Fitting a helical minibinder to a DUF1905 protein

A surface made of strands and loops poses a mixed chemical problem. Hydrophobic side chains lie beside charged ones and exposed backbone, and a binder has to compensate for the water it displaces from each polar group. The site studied here, on a DUF1905 domain-containing protein from Bacillota, was such a surface, and the binder was a helical protein of 87 residues. All structures and outcomes were computed, not measured by experiment.

Target sequence: MKTYQFDAPIQAATIGKGGAYVACPFDIRDLFGKGRVKVHATFDEVPYNGSIVNMGVKNLDGSICYILGIRKDIRAKLHKSIGDVVAVTVTAID

Starting binder: PESKAELRNHIEVLEGLIELYENEPPEDADFHAGLAVEGQRKSELMKDFREKVLDVLERLGGTPEGAREILEIVKEKLEEVKRVLAQ

Predicted complex (target, then binder):
């Protein structure tokens, strides 16, 4: 199983209750053949299982920006705020 | 009229929301719905979806009841977009 590593700033949505996400710096359709991927992830070594998804966010070049949401309970463990950089690892499951 | 590529993108977003609402706590799923609403704000086809989702988020955000309402809105819109794509 290949693990992908990257650093990314924690970003917030402007609508809904205060959630956060990181942008994936790669195209999951290229890497995994599909536009939605379940992953085992870590944020600064804190483990998290979630999904990389398309929620309509665009990269600067107009391509789909796939995102990984950071659950509220995980954010509490990170002691980090919107704009701070986290070290992310992701490994596809299933 | 929106292109087939735009319609397929809507389908991908809506399918992602279904998975999130079925598997994540309401607060976290609601966050993703907010992103989706912003990402589709220029789509005429998605206008009623955005309005209905924003209404539920304001009234019932973070609750199981709100999550159930949004999930139904998403499922209904998904079927509509699939019908449009099939034409």
């Amino acid at each position: 199983m290949k693990t992908y590593q990257f650093d990314a700033p924690i970003q917030a949505a402007t609508i809904g209750k205060g959630g956060a996400y990181v942008a994936c710096p790669f195209d999951i359709r290229d890497l995994f053949g599909k536009g939605r991927v379940k992953v085992h992830a870590t944020f600064d070594e804190v483990p998290y299982n979630g999904s990389i998804v398309n929620m309509g966010v665009k990269n600067l070049d107009g391509s789909i920006c796939y995102i990984l949401g950071i659950r509220k309970d995980i954010r509490a463990k990170l002691h980090k705020s919107i704009g701070d950089v986290v070290a992310v690892t992701v490994t596809a499951i299933d | 009229p929106e292109s087939k590529a735009e319609l397929r993108n809507h389908i991908e977003v809506l399918e992602g929301l279904i998975e999130l609402y079925e598997n994540e706590p309401p607060e976290d799923a609601d966050f993703h719905a907010g992103l989706a609403v912003e990402g589709q704000r220029k789509s005429e086809l998605m206008k009623d979806f955005r309005e209905k989702v924003l209404d539920v988020l304001e009234r019932l955000g973070g609750t199981p009841e709100g999550a159930r309402e949004i999930l139904e809105i998403v499922k209904e819109k998904l079927e509509e977009v699939k019908r449009v794509l099939a034409q």

The starting binder met the target mainly through its first two helices. Helix 1 ran past the target's Arg29, Arg36, Asn54 and Met55, while helix 2 lay against its Ala13, Ile15, Tyr21 and Met55. Each variant was made from and compared with the reference, meaning the best design up to that point.

For N9Y and E12Y, both in helix 1, the model expected binding to fall sharply. The binder's Asn9 and Glu12 had both hydrogen-bonded to target Asn54, and Glu12 had formed a salt bridge with target Arg29. The variant could not be placed reliably on the target. Tyrosines add bulk and cannot replace the negative charge, which may have undone this polar cluster.

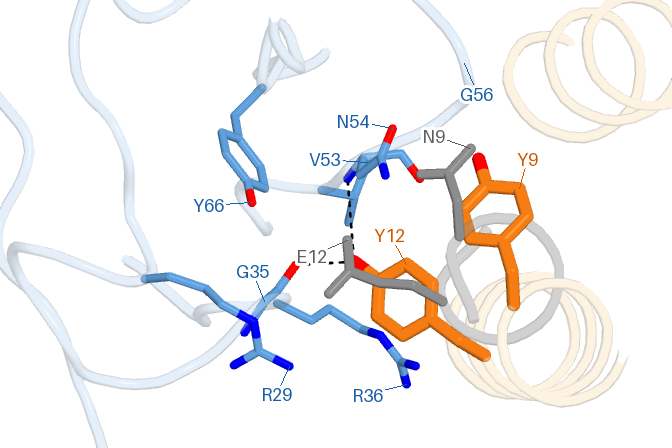
E12Y and N9Y, with old side chains in gray, new ones in orange and target residues, including Arg29, Asn54 and Tyr66, in blue. The close-ups each come from a single predicted structure, whose polar contacts are dashed; the discussion ignores those that don't recur across predictions.

Once the binder acquired E19R in helix 1 and F31R in helix 2, the complex was predicted to be less stable. Glu19 had paired with target Arg36, whereas Arg19 set one positive charge beside another. Phe31 had covered the target's Ala13, Gly19, Ala20 and Tyr21, of which Arg31 reached only Gly19. Repulsion, lost packing or both could account for the decline.

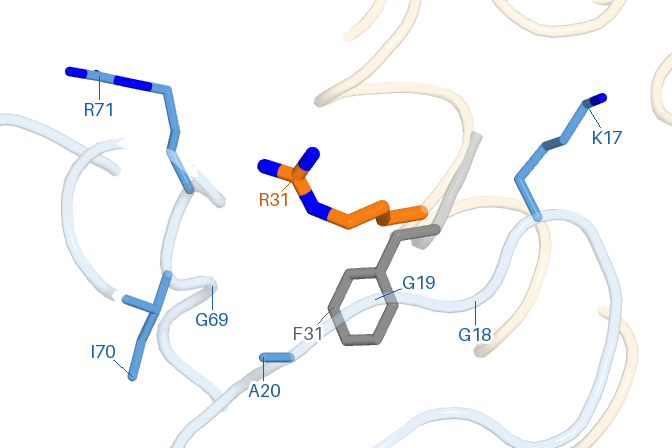
F31R beside the target's Gly19, Ala20 and Arg71.

Through E24P in a loop and G39S in helix 2, the binder's predicted affinity rose. Gly39 had only grazed target Gly56, but Ser39 rested against it and hydrogen-bonded to the backbone of target Met55. Binder Leu35 also gained contact with target Val57, although binder Leu20 eased away from Met55. Serine's small hydroxyl plausibly suited the exposed backbone, while Pro24, which made no lasting contact, may have stiffened its loop. Both replacements were carried forward in the new reference.

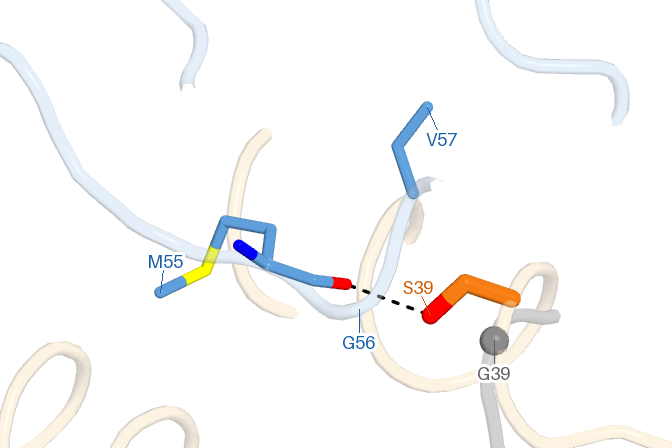
G39S beside the target's Met55, Gly56 and Val57.

Swapped into the reference, L20W in helix 1 and P26T, L35I and E38L in helix 2 greatly impaired modelled binding. Leu35 had nestled among the target's Ala13, Tyr21, Met55, Val57 and Ile67, and isoleucine, which branches closer to the backbone, lost Ala13 and Val57. Leu38 could not make Glu38's hydrogen bonds to target Thr14. Trp20 merely brushed target Val53 and Thr26 stayed clear, so the losses at 35 and 38 seemed the likelier causes.

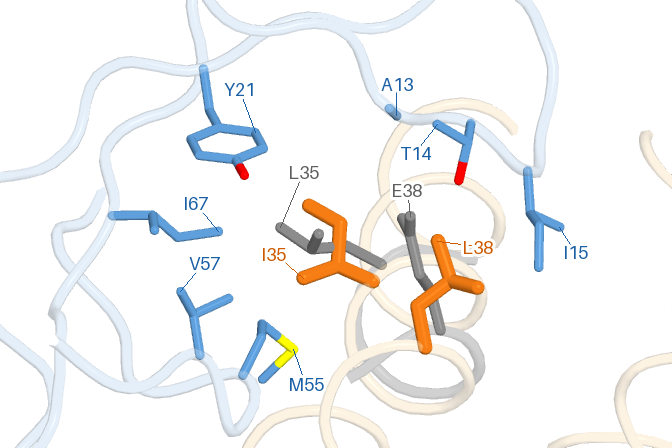
L35I and E38L among the target's Ala13, Thr14, Tyr21, Met55 and Val57.

V13S in helix 1 and G34V in helix 2 left the binder's predicted hold much looser. Val13 had lain against the target's Asn54 and Met55, while Ser13 still touched Met55 and bonded to the Asn54 backbone. Val34 settled against target Ile15, but Leu54 in the binder's third helix lost its contact there. The new interactions may have been a poor exchange for the hydrophobic packing they displaced.

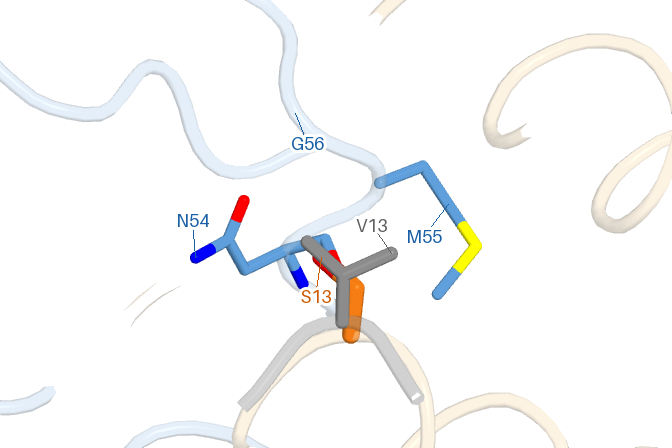
V13S beside the target's Asn54, Met55 and Gly56.

For E27Y, H32F and G34F in helix 2, with L78K in helix 4, the model expected binding to fall. His32 had touched target Met55, and Phe32 extended that contact to Val53 and Ile67. Phe34 met target Gly16, while Tyr27 and Lys78 found no regular partner. Meanwhile binder Leu35 lost target Ile67, and binder Leu54 lost target Ile15. Despite some gains along helix 1, the new rings may have crowded neighbours that already fitted well.

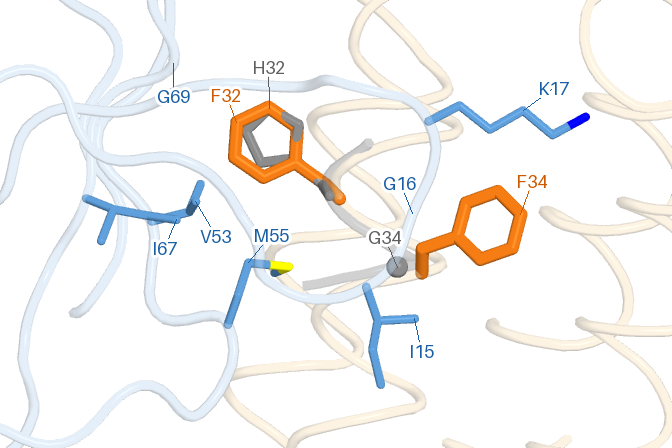
H32F and G34F near the target's Ile15, Gly16, Val53, Met55 and Ile67.

With E12N and E38Q in the binder, the computed complex was less stable. The shorter, neutral Asn12 kept a hydrogen bond to target Asn54 but gave up the salt bridge to Arg29 and a hydrogen bond to Tyr66. Gln38 preserved the bonds to target Thr14 and added one to the Ile15 backbone. That pointed to the missing carboxylate at 12, although neither replacement was tested alone.

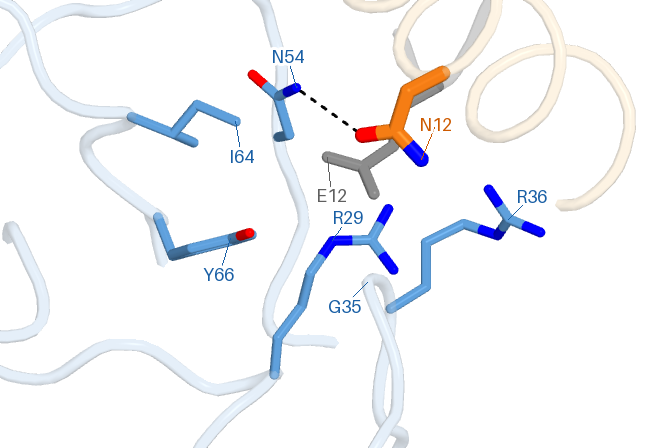
E12N beside the target's Arg29, Asn54 and Tyr66.

When helix 1 was modified through E12W and V13F, predicted affinity fell steeply. No dependable bound arrangement emerged, so only the old contacts offered clues. Tryptophan removed the charge that had paired with target Arg29, and phenylalanine probably needed more room than valine had occupied against the target's Asn54 and Met55.

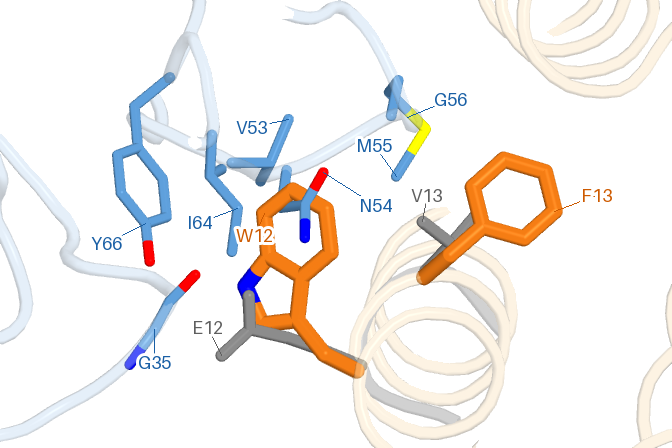
E12W and V13F, laid onto the reference's pose, near the target's Asn54, Met55 and Tyr66.

Introduced into the reference, P1M at the amino terminus and P26E in helix 2 did not appreciably alter predicted binding. Met1 stayed off the interface. Glu26, unlike the proline, reached the target, forming a salt bridge with Arg71 and backbone-mediated hydrogen bonds with Asn49 and Arg71. Polar contacts at the rim of an interface often do little more than replace bonds to water, which may be what happened here. Neither replacement was kept.

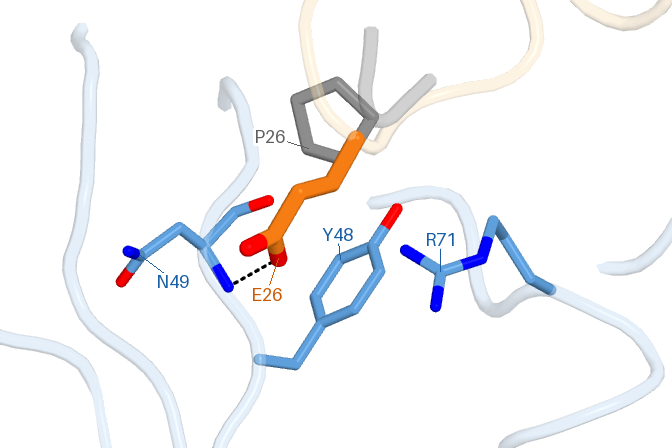
P26E beside the target's Tyr48, Asn49 and Arg71.

G16E in helix 1 and E27W in helix 2 left the modelled grip looser. Where glycine had hardly reached the target, Glu16 lay against its Arg36 and Met55 and formed a salt bridge with Arg36. However, binder Glu19 lost its own bridge to that arginine, and binder Glu12 lost the target's Gly35 and Tyr66. Trp27 only skimmed target Lys17. The added acid seemed to compete for a partner that was already taken.

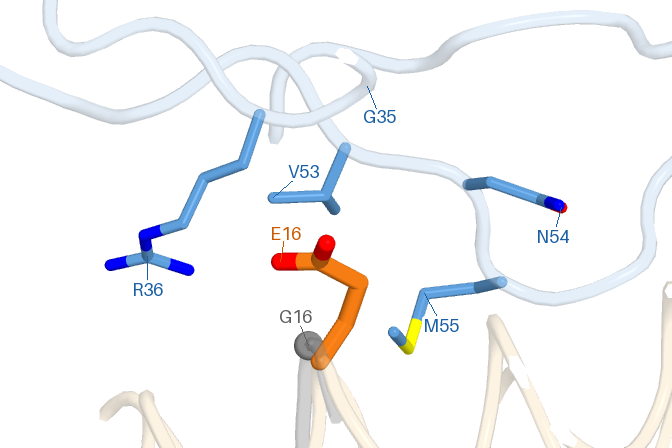
G16E beside the target's Arg36, Val53 and Met55.

For G16Y in helix 1 together with F31N, H32I and A36V in helix 2, the model expected a large drop in binding. It gave no trustworthy placement for this variant. Binder positions 16, 32 and 36 had all bordered target Met55, so bulkier or branched side chains there may have crowded it. Asparagine also removed the ring that had covered the target from Gly19 to Tyr21.

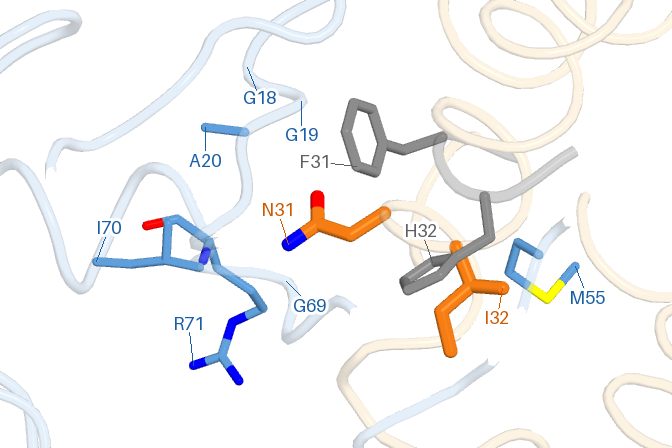
F31N and H32I near the target's Gly19, Ala20, Met55 and Gly69.

After the binder acquired N9D and L17Y in helix 1 and F31T and S39L in helix 2, the complex was predicted to be far less stable. Each original residue had engaged the target: Asn9 at Asn54, Leu17 at Met55, Phe31 around Ala20, and Ser39 at the Met55 backbone. Threonine offers less surface than phenylalanine, and leucine lacks serine's hydroxyl, but the variant's position was too uncertain to show which change mattered.

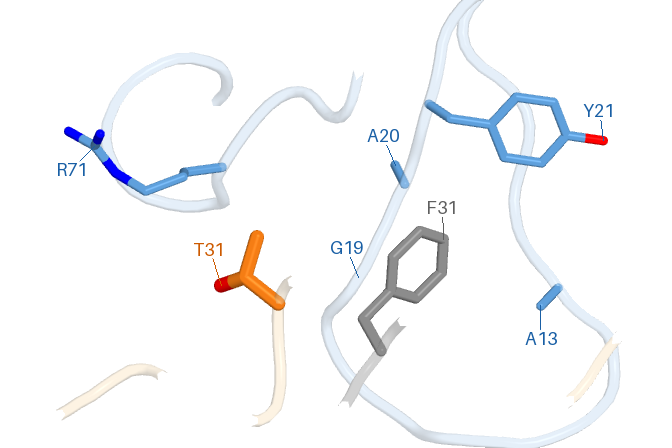
F31T, laid onto the reference's pose, near the target's Ala13, Gly19, Ala20 and Tyr21.

Through N9S and G16A in helix 1 and E27Y and E38Q in helix 2, the binder's computed affinity rose. Ser9 kept a hydrogen bond to target Asn54, added another through its own backbone and touched target Ile64. The methyl group of Ala16 met target Val53, Tyr27 lay against target Arg71, and Gln38 maintained the bonds to target Thr14. The binder's Phe31 and Gln40 also gained the target's Gly69 and Gly56, respectively. E27Y and E38Q had each appeared in a weaker variant, hinting that the small helix 1 residues or the combination mattered. All four replacements were carried forward in the new reference.

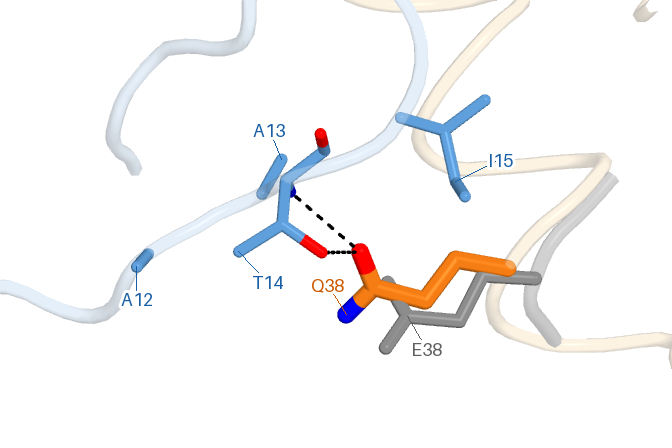
E38Q beside the target's Ala13, Thr14 and Ile15.

Swapped into this reference, S9T, E19Y, D28R and L35M severely impaired predicted binding. The bound geometry was unresolved, but several causes were plausible. Tyr19 removed a charged partner of target Arg36, Arg28 put a positive charge where aspartate had grazed target Arg71, and flexible methionine replaced a well-seated leucine. Threonine also added a branch at the position facing target Asn54.

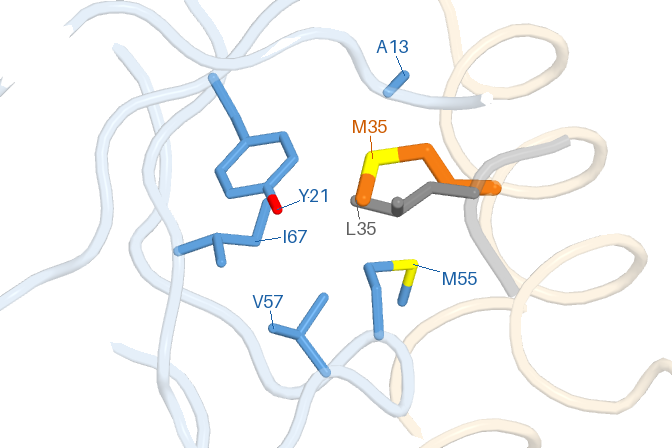
L35M among the target's Ala13, Tyr21, Met55, Val57 and Ile67.

H32V in helix 2 and Q40S in the following loop left the predicted hold far looser. Val32 still touched target Met55, but Ser40 no longer reached target Gly56. Elsewhere, binder Ser9 lost its backbone hydrogen bond to target Asn54 and its contact with Ile64, and binder Ser39 lost target Val57. The shorter side chains may have changed how both helices sat against this target loop.

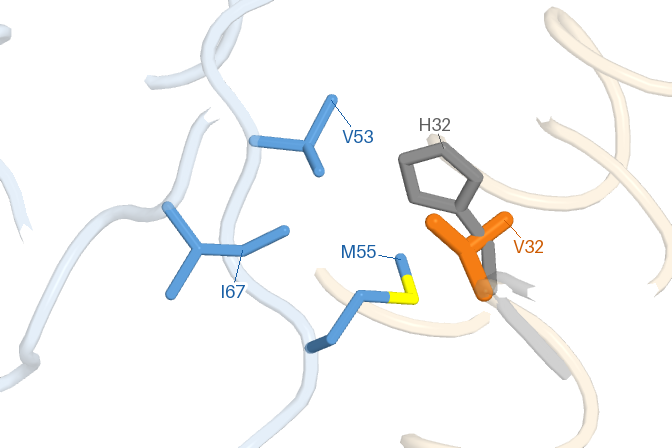
H32V beside the target's Val53, Met55 and Ile67.

For S9Y and L35M, the model expected binding to fall a long way. It could not settle on a bound arrangement. Tyrosine may have been too large for the place serine had filled by the target's Asn54 and Ile64, and methionine may have fitted the hydrophobic patch less snugly than leucine. Both had appeared in much weaker variants before, though never alone.

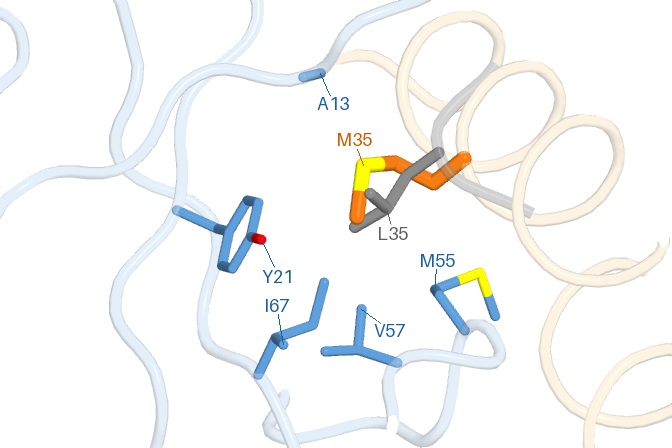
L35M with the target's Tyr21, Met55, Val57 and Ile67 around it.

With H32E and Q38A in helix 2, the modelled complex was much less stable. Ala38 retained contact with target Ile15 but lost the hydrogen bonds to Thr14. Glu32 still lay against target Met55, probably an unfavorable setting for a charge. The binder's Val37, Ser39 and Gln40 also lost interactions with the target's Ile15, Met55 and Gly56, respectively, suggesting that the end of the helix had loosened.

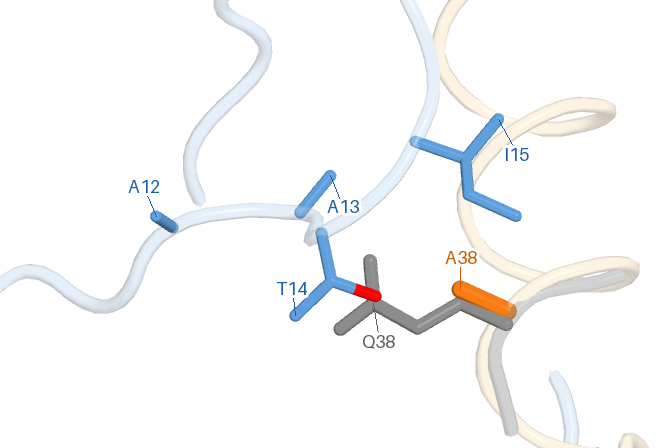
Q38A beside the target's Ala13, Thr14 and Ile15.

The best design overall combined E24P and G39S with N9S, G16A, E27Y and E38Q. It was predicted to bind far better than the starting binder, and its interface was modelled with confidence.

Final binder: PESKAELRSHIEVLEALIELYENPPPYDADFHAGLAVQSQRKSELMKDFREKVLDVLERLGGTPEGAREILEIVKEKLEEVKRVLAQ

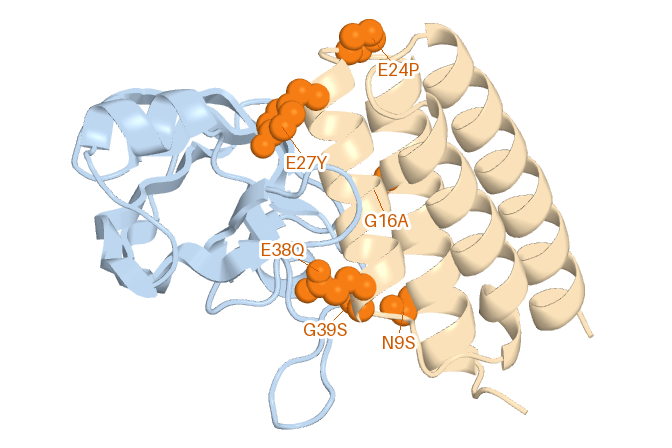
The whole final complex, with the target in pale blue, the binder in pale orange and side chains that differ from the start as orange spheres.

The predictions favored a hydrophobic centre built around target Met55, supplied by the binder's Val13, Leu17 and Leu35, with His32 alongside. They also favored an aromatic ring at binder position 31, spread over the target from Gly19 to Tyr21. Because replacements always came in groups, each preference for a single position remained an inference.

Around that centre, the favored binder kept acids at 12 and 19 for the target's Arg29 and Arg36, and glutamine or glutamate at 38 to hydrogen-bond with target Thr14. Small side chains suited the closest approaches: serine at 9 by target Asn54, alanine at 16 by target Val53, and serine at 39 on the backbone of the target's Met55 and Gly56. The predictions argued against large aromatic rings along the contact face of helix 1, positive charges facing the target's arginines, and replacements of the binder's Phe31, His32 or Leu35. They favored modest additions that left the hydrophobic centre and the existing salt bridges in place.